The target is a DUF2769 domain-containing protein from Planctomycetota.

Target sequence: MDITEEHERQIREIMRGMQCPKDFECYKSGFENLCEVRIICDGKLVKCLDENGEICEFGFTFGSGRFCKCSLRKYIAENFKL

Starting binder: GPSFKVKLKNKEIAKLLAKYAKNFKEADKILASEELDESAVKKLVEELGFSRKEAKQMVELYIQGVQYGYPAGNSFYEFLLDLANQ

This is the structural model for those sequences.
């Protein structure tokens, strides 16, 4: 997937501010193995819809709801609709 | 932790907590499965008999709880309880 230099810069800034046990595979693989998420509430929240969400390092629960706090995954969903 | 930006008085939050607790499994399921928008509000009203005002307040507080990053293992019930006692 082709992305703009501005998006590349933004992604690198996001990655600089976080630690990913999977070494940012989602970005480095060209967005191939993305966990399933949905942006809701005008970009305020990221719901986790992935089957393996319970073992995700950035996944968390609130009640029975599952959410994602990965800034990189949020950026990808918002800007590439993936 | 950081302060919550809650417009409701403790008394109002306590009423929502009581209503949530009475309907715990069904309310939790709706809040967890919906988009946290009008669809969730409608289900709380239609299925659980919340007033529209109460449903909107509950959805808004749920969103705030998630945004705050309430510690893993805490529930929406515990979030409301903490707010009602502040």
């Amino acid at each position: 997937m082709d992305i703009t230099e501005e998006h590349e810069r933004q992604i690198r800034e996001i990655m600089r501010g976080m630690q990913c046990p999977k070494d940012f595979e989602c970005y480095k693989s060209g967005f191939e193995n993305l966990c399933e998420v949905r942006i809701i509430c005008d970009g305020k929240l990221v719901k986790c819809l992935d089957e393996n969400g319970e073992i995700c390092e950035f996944g968390f629960t609130f009640g029975s709801g599952r959410f994602c706090k990965c800034s990189l995954r949020k950026y990808i969903a918002e800007n590439f609709k993936l | 932790g950081p302060s919550f930006k809650v417009k409701l008085k403790n008394k109002e939050i306590a009423k929502l907590l009581a209503k949530y607790a009475k309907n715990f499994k069904e309310a939790d399921k709706i809040l967890a499965s919906e988009e946290l928008d009008e669809s969730a509000v409608k289900k709380l009203v239609e299925e659980l008999g919340f007033s529209r005002k109460e449903a909107k307040q509950m959805v808004e507080l749920y969103i705030q709880g998630v945004q705050y990053g309430y510690p893993a293992g805490n529930s929406f019930y515990e979030f409301l309880l903490d707010l009602a006692n502040q």

All structures and effects described here are computed predictions, and none has been confirmed by experiment.

Problem: The starting binder is the first template, the design that each round must beat. What does asparagine in place of its loop residue Glu34 do?

Solution: Predicted binding is about the same, so the edit is dropped. Glu34 only grazes the target's Lys47, and asparagine brushes Arg38, Ile40, Lys47 and Leu49 without settling against any of them.

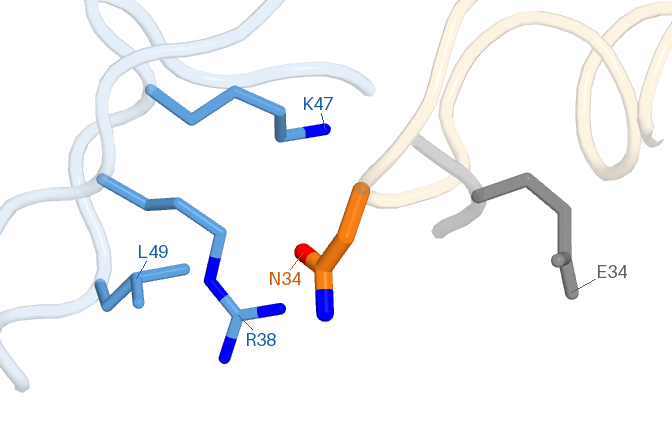
Asparagine in place of Glu34 near the target's Arg38, Lys47 and Leu49, with the old side chain gray, the new one orange and target residues blue. In every panel, a dashed line is a polar contact in that particular model; some don't hold up in repeat predictions, and the text doesn't count them.

Problem: How does the binder fare with leucine in place of Ile63 in helix 3 and tyrosine in place of Phe76 in helix 4?

Solution: The pair ranks worse, and the template stays. Ile63 rests against the target's Cys41 and Leu45, and Phe76 against its Phe62. The edited binder cannot be placed reliably, and either the altered branching or the added hydroxyl could be responsible.

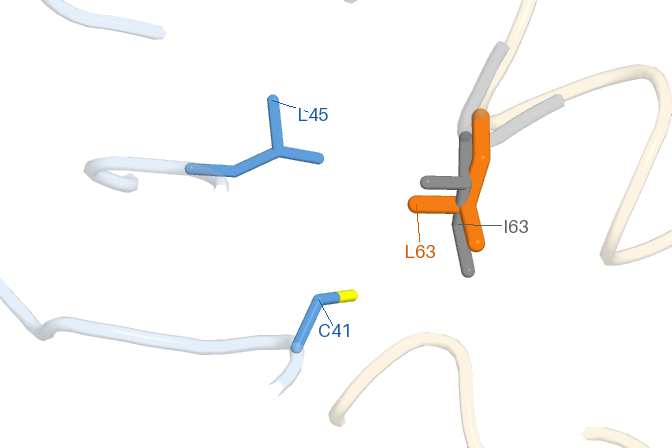
Leucine in place of Ile63, with the target's Cys41 and Leu45.

Problem: What comes of aspartate in place of the binder's loop residue Glu35?

Solution: The edit is predicted to boost binding and enters the template. Aspartate keeps the salt bridge to the target's Arg38 and adds contact with its Ile40, while the binder's Ser33 gains a backbone hydrogen bond to the target's Lys47. The shorter acid may draw the loop closer.

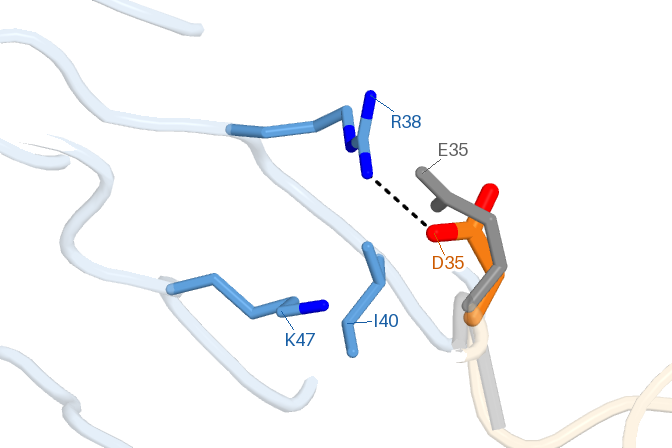
Aspartate in place of Glu35, with the target's Arg38, Ile40 and Lys47.

Problem: What if helix 1 carries glutamine in place of Ala32?

Solution: Predicted binding is far weaker, and alanine stays. Ala32 lies against the target's Ser64 and hydrogen-bonds through its backbone to Lys47. With glutamine, no dependable arrangement of the complex emerges, which suggests too little room for a long side chain.

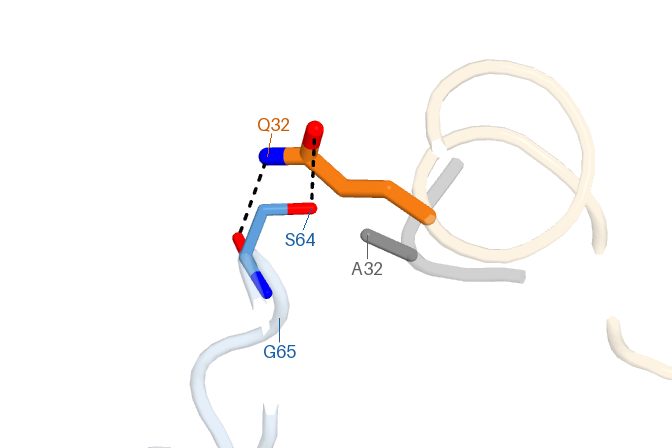
Glutamine in place of Ala32, with the target's Ser64 and Gly65.

Problem: What happens with leucine in place of both the binder's Gly65, in helix 3, and its loop residue Ser75?

Solution: The calculation disfavors the pair, and neither edit is kept. Both original residues skim the target's Phe62, and Ser75 also skims its Gly63. With the leucines, the binder's position becomes uncertain. Crowding is plausible, but this round cannot assign it to either site.

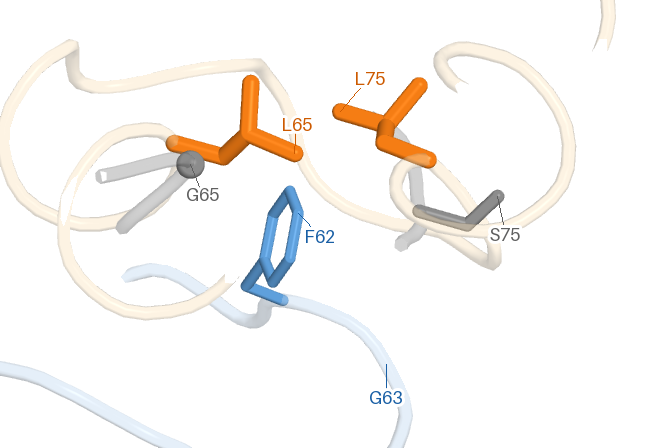
Leucines in place of the binder's Ser75 and Gly65, with the target's Phe62 and Gly63.

Problem: How does serine in place of the binder's Glu34 compare with the template?

Solution: It ranks better and is carried forward. In this template, residue 34 makes a backbone hydrogen bond to the target's Lys47, and serine preserves it. A small, uncharged side chain may suit the loop, though the contacts do not explain the gain.

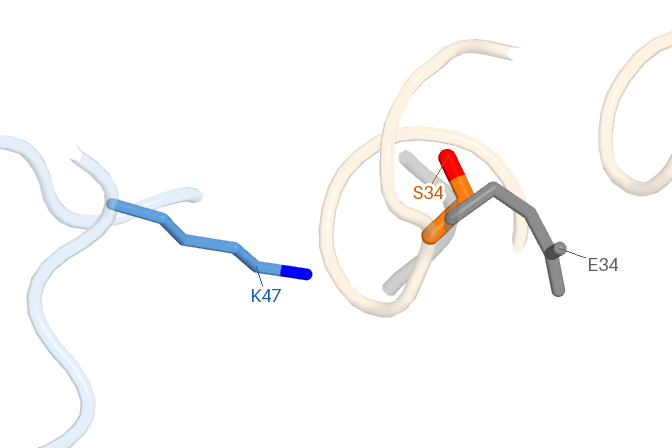
Serine in place of Glu34, with the target's Lys47.

Problem: What is the effect of alanine in place of the binder's Gly65?

Solution: It is predicted to diminish binding, so glycine remains. Alanine presses on the target's Phe62, which glycine only skims, but the binder's Ser33 loses its bond to Lys47 and its Leu36 loses contact with Ile40. Even a methyl group may shift the binder, which would also fit the earlier result with leucine.

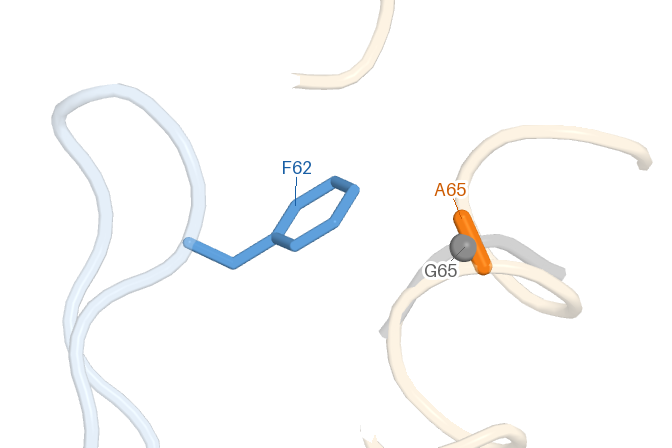
Alanine in place of the binder's Gly65, with the target's Phe62.

Problem: What follows from lysine in place of Ser39 in helix 2, together with isoleucine in place of Phe76 in helix 4?

Solution: Predicted binding is stronger, and both edits join the template. Residue 39 has no lasting target contact before or after, and isoleucine takes over the contact with the target's Phe62. The binder's Asn74 gains a backbone-to-backbone hydrogen bond with the target's Gly63, while its Ser33 loses the bond to Lys47. This round alone cannot divide the credit.

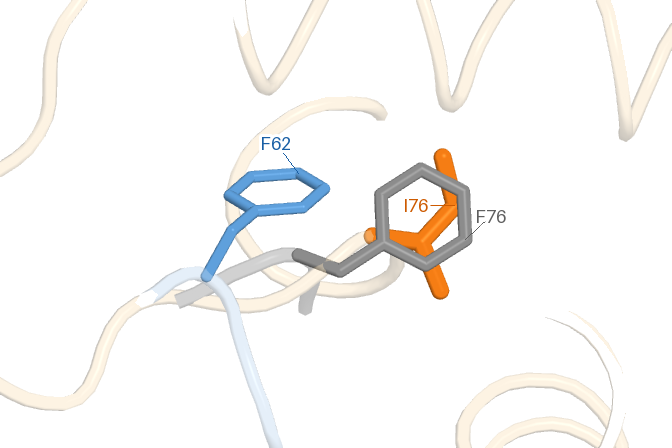
Isoleucine in place of Phe76, with the target's Phe62.

Problem: Does glutamine in place of the binder's Ser34 matter?

Solution: The edit is predicted to be tolerated but brings no gain, so serine stays. The backbone hydrogen bond to the target's Lys47 persists. Small size therefore seems not to be essential here.

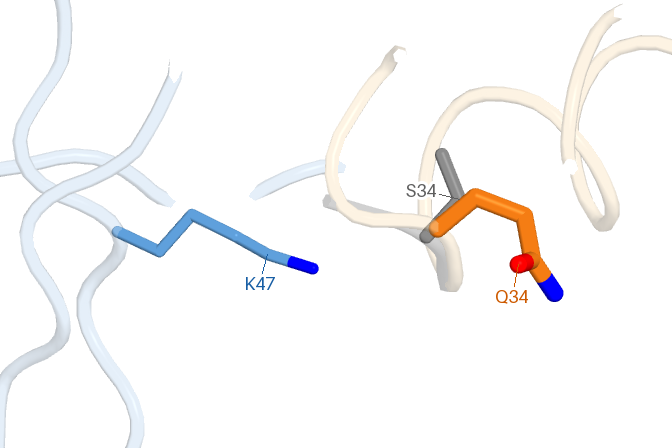
Glutamine in place of Ser34, with the target's Lys47.

Problem: What does phenylalanine in place of the binder's Ile76 do, with Lys39 retained?

Solution: This reversal ranks worse and is discarded. Both side chains meet the target's Phe62, but with phenylalanine the binder's Tyr62 loses contact with the target's Phe67. This comparison isolates a benefit from isoleucine, whose smaller size may let neighboring residues settle more closely.

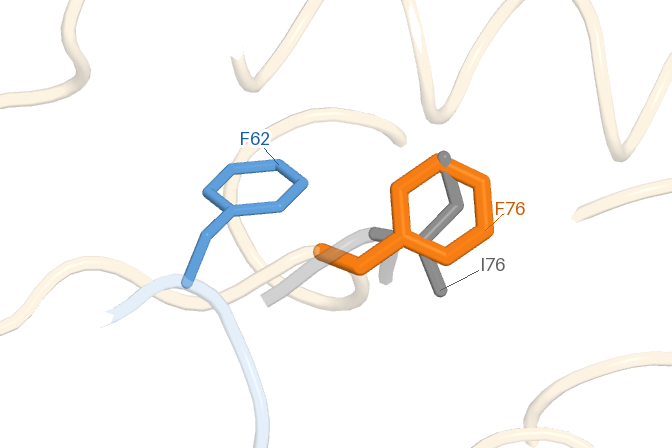
Phenylalanine in place of Ile76, with the target's Phe62.

Problem: And glutamate in place of the binder's Ser34?

Solution: Predicted binding is weaker, leaving the template unchanged. The backbone bond to the target's Lys47 survives, so the contacts offer no explanation. Since similarly sized glutamine is tolerated, negative charge may be the drawback, although uncharged asparagine does no better than glutamate in the starting binder.

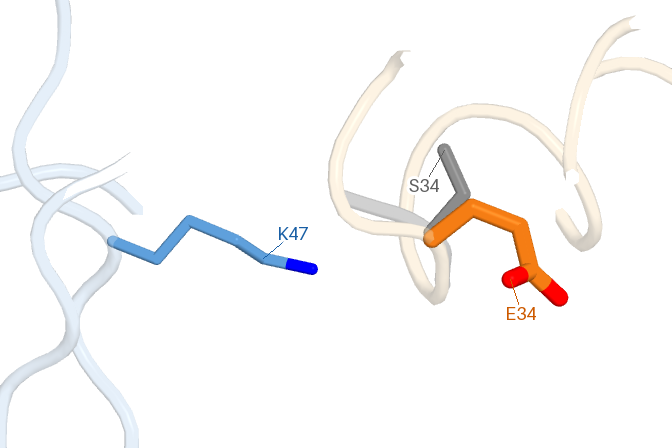
Glutamate in place of Ser34, with the target's Lys47.

Problem: What changes with alanine in place of Ser33 in helix 1?

Solution: The ranking hardly moves, and serine is retained. Either residue makes only glancing contact with the target's Lys47, so the hydroxyl appears to contribute little.

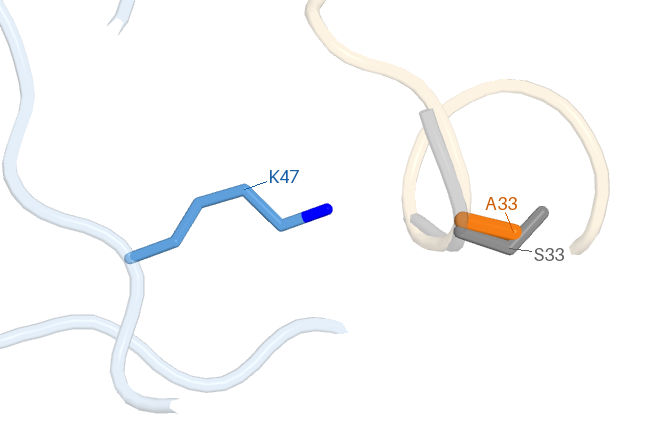
Alanine in place of Ser33, with the target's Lys47.

Problem: How does helix 1 respond to histidine in place of Asp28?

Solution: The edit is predicted to be severely damaging and is rejected. Asp28 sits against the target's Gly63 and hydrogen-bonds to both the backbone and the side chain of its Ser64. With histidine, the binder has no trustworthy placement. A bulkier ring probably cannot reproduce the way a compact carboxylate grips this target loop.

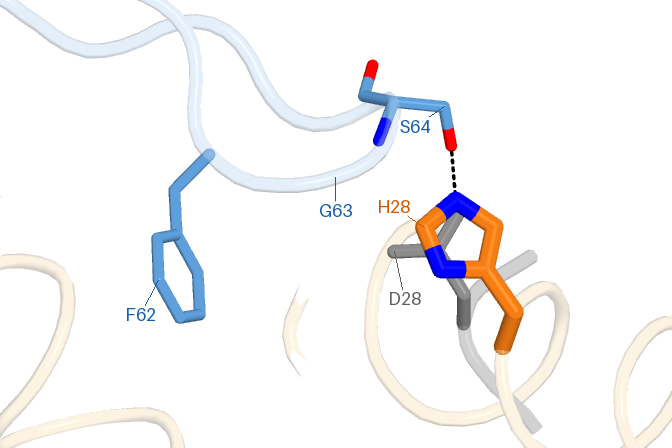
Histidine in place of Asp28, with the target's Phe62, Gly63 and Ser64.

Problem: What results from phenylalanine in place of the binder's loop residue Tyr70?

Solution: The calculation disfavors it, and tyrosine stays. Both rings lie against the target's Phe62. The hydroxyl seems useful, but no hydrogen bond to the target accounts for that.

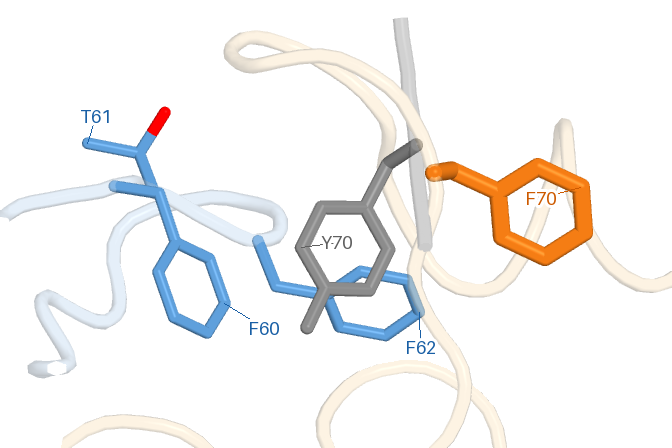
Phenylalanine in place of Tyr70, with the target's Phe60, Thr61 and Phe62.

Problem: How does histidine in place of the binder's Ile76 fare?

Solution: It ranks worse and is set aside. Histidine still reaches the target's Phe62, but a polar ring is probably a poorer partner for it. Together with the phenylalanine result, this suggests a preference for a compact aliphatic side chain.

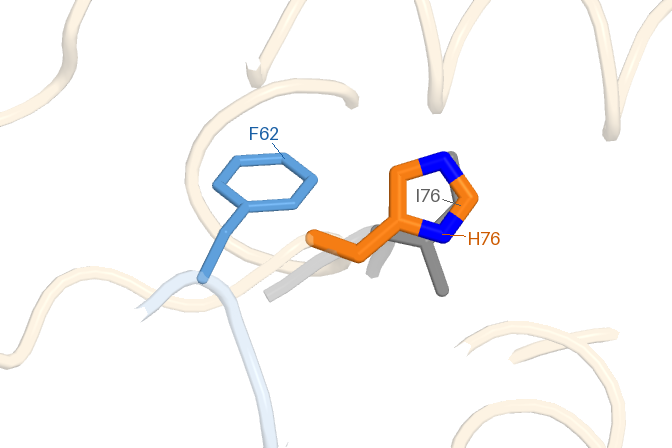
Histidine in place of Ile76, with the target's Phe62.

Problem: What about phenylalanine in place of the binder's loop residue Leu36?

Solution: Predicted binding is much weaker, so leucine is kept. Leucine touches the target's Ile40 and Cys41, and phenylalanine extends further to its Leu45 and Phe67. Binder helix 3 already covers those residues, so the ring may intrude on a fit that is already close. Wider contact need not mean a better design.

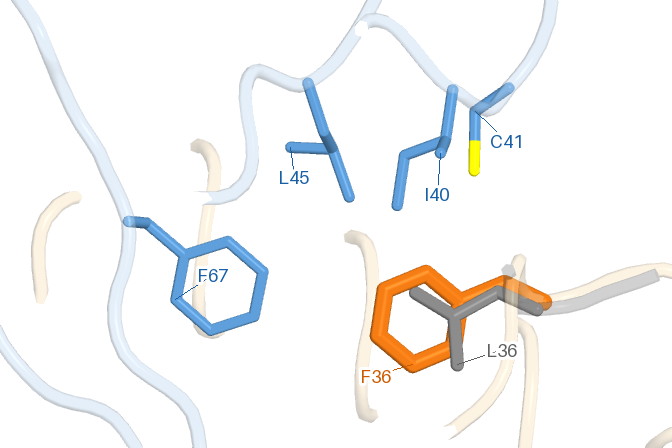
Phenylalanine in place of Leu36, with the target's Ile40, Cys41, Leu45 and Phe67.

Problem: Does alanine in place of Ser3, in a loop near the binder's N-terminus, make a difference?

Solution: Predicted binding is essentially unchanged, and the edit is not adopted. Neither residue stays in contact with the target, which fits the lack of effect.

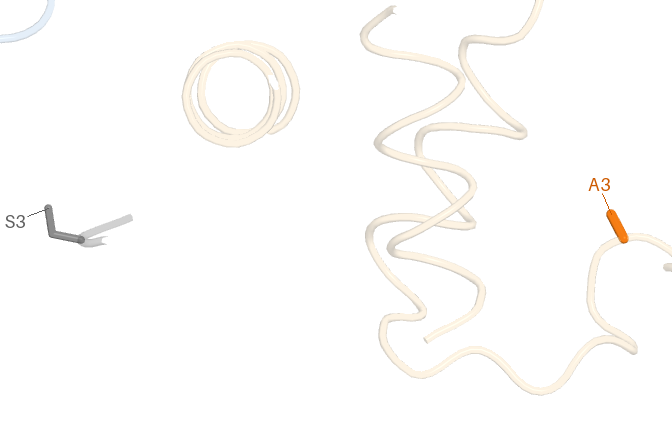
Alanine in place of Ser3, with the old binder overlaid on the new pose and no target residue near enough to draw.

Problem: What is the outcome of alanine in place of the binder's Ser75?

Solution: The edit is predicted to diminish binding, and the template stands. Serine lightly touches the target's Phe62 and Gly63. Alanine sits more firmly on Phe62, but the neighboring binder residue Asn74 loses its backbone bond to Gly63. Serine may help shape this loop in a way that nonpolar residues do not.

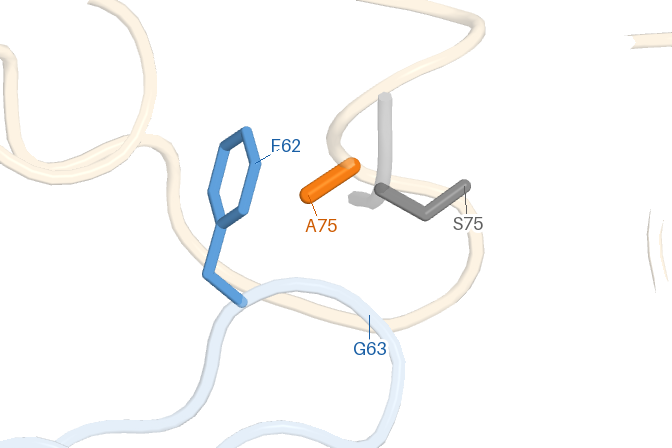
Alanine in place of Ser75, with the target's Phe62 and Gly63.

Problem: What does arginine in place of the binder's Ile76 bring?

Solution: It ranks worse, so isoleucine remains. Arginine keeps contact with the target's Phe62, and the binder's Leu80 now reaches that ring too. However, the binder's Tyr62 parts from the target's Phe67, and its Asn74 loses the bond to Gly63. The long, charged side chain appears to disturb the surrounding fit.

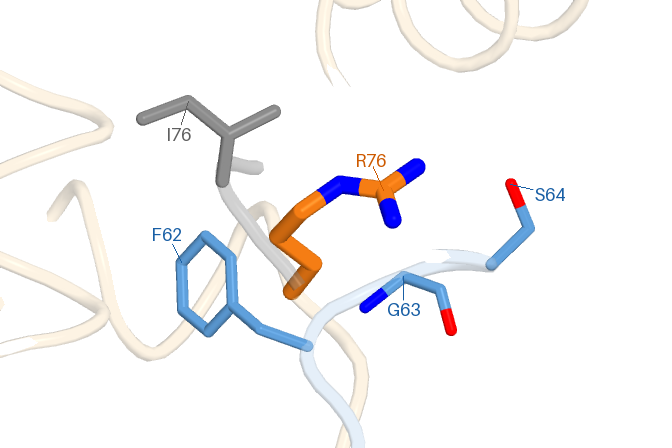
Arginine in place of Ile76, with the target's Phe62, Gly63 and Ser64 and the old binder overlaid on the new pose.

The best design carries serine in place of Glu34, aspartate in place of Glu35, lysine in place of Ser39 and isoleucine in place of Phe76. It ranks far better than the starting binder, and its interface is predicted with confidence.

Final binder: GPSFKVKLKNKEIAKLLAKYAKNFKEADKILASSDLDEKAVKKLVEELGFSRKEAKQMVELYIQGVQYGYPAGNSIYEFLLDLANQ

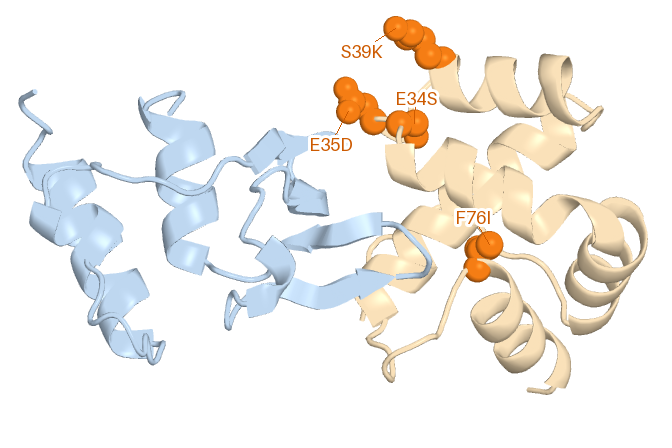
The final complex, with the target pale blue, the binder pale orange and side chains that differ from the start as orange spheres.

Against this target, the predictions favor a closely fitted hydrophobic surface bordered by hydrogen bonds. The target's Phe62 is central, met by the binder's Tyr62, Val66, Tyr70 and Ile76, with Tyr62 also bonding to its backbone. Binder position 70 prefers tyrosine to phenylalanine, and position 76 prefers isoleucine to phenylalanine, histidine or arginine. The binder's Leu36, Tyr62, Ile63 and Val66 together cover the target's Ile40, Cys41, Leu45, Phe60 and Phe67, although Tyr62 and Val66 are never varied and Ile63 is changed only in a pair.

At the border, the calculation favors short acids, with Asp28 facing the target's Ser64 and Asp35 facing its Arg38. Backbone hydrogen bonds link the binder's Ala32 and Ser34 to the target's Lys47, and its Asn74 to the target's Gly63. Binder position 34 does best with serine or glutamine, and position 75 with serine. The predictions argue against glutamate at 34, any growth from glycine at 65 and, most strongly, the bulkier histidine at 28, glutamine at 32 and phenylalanine at 36.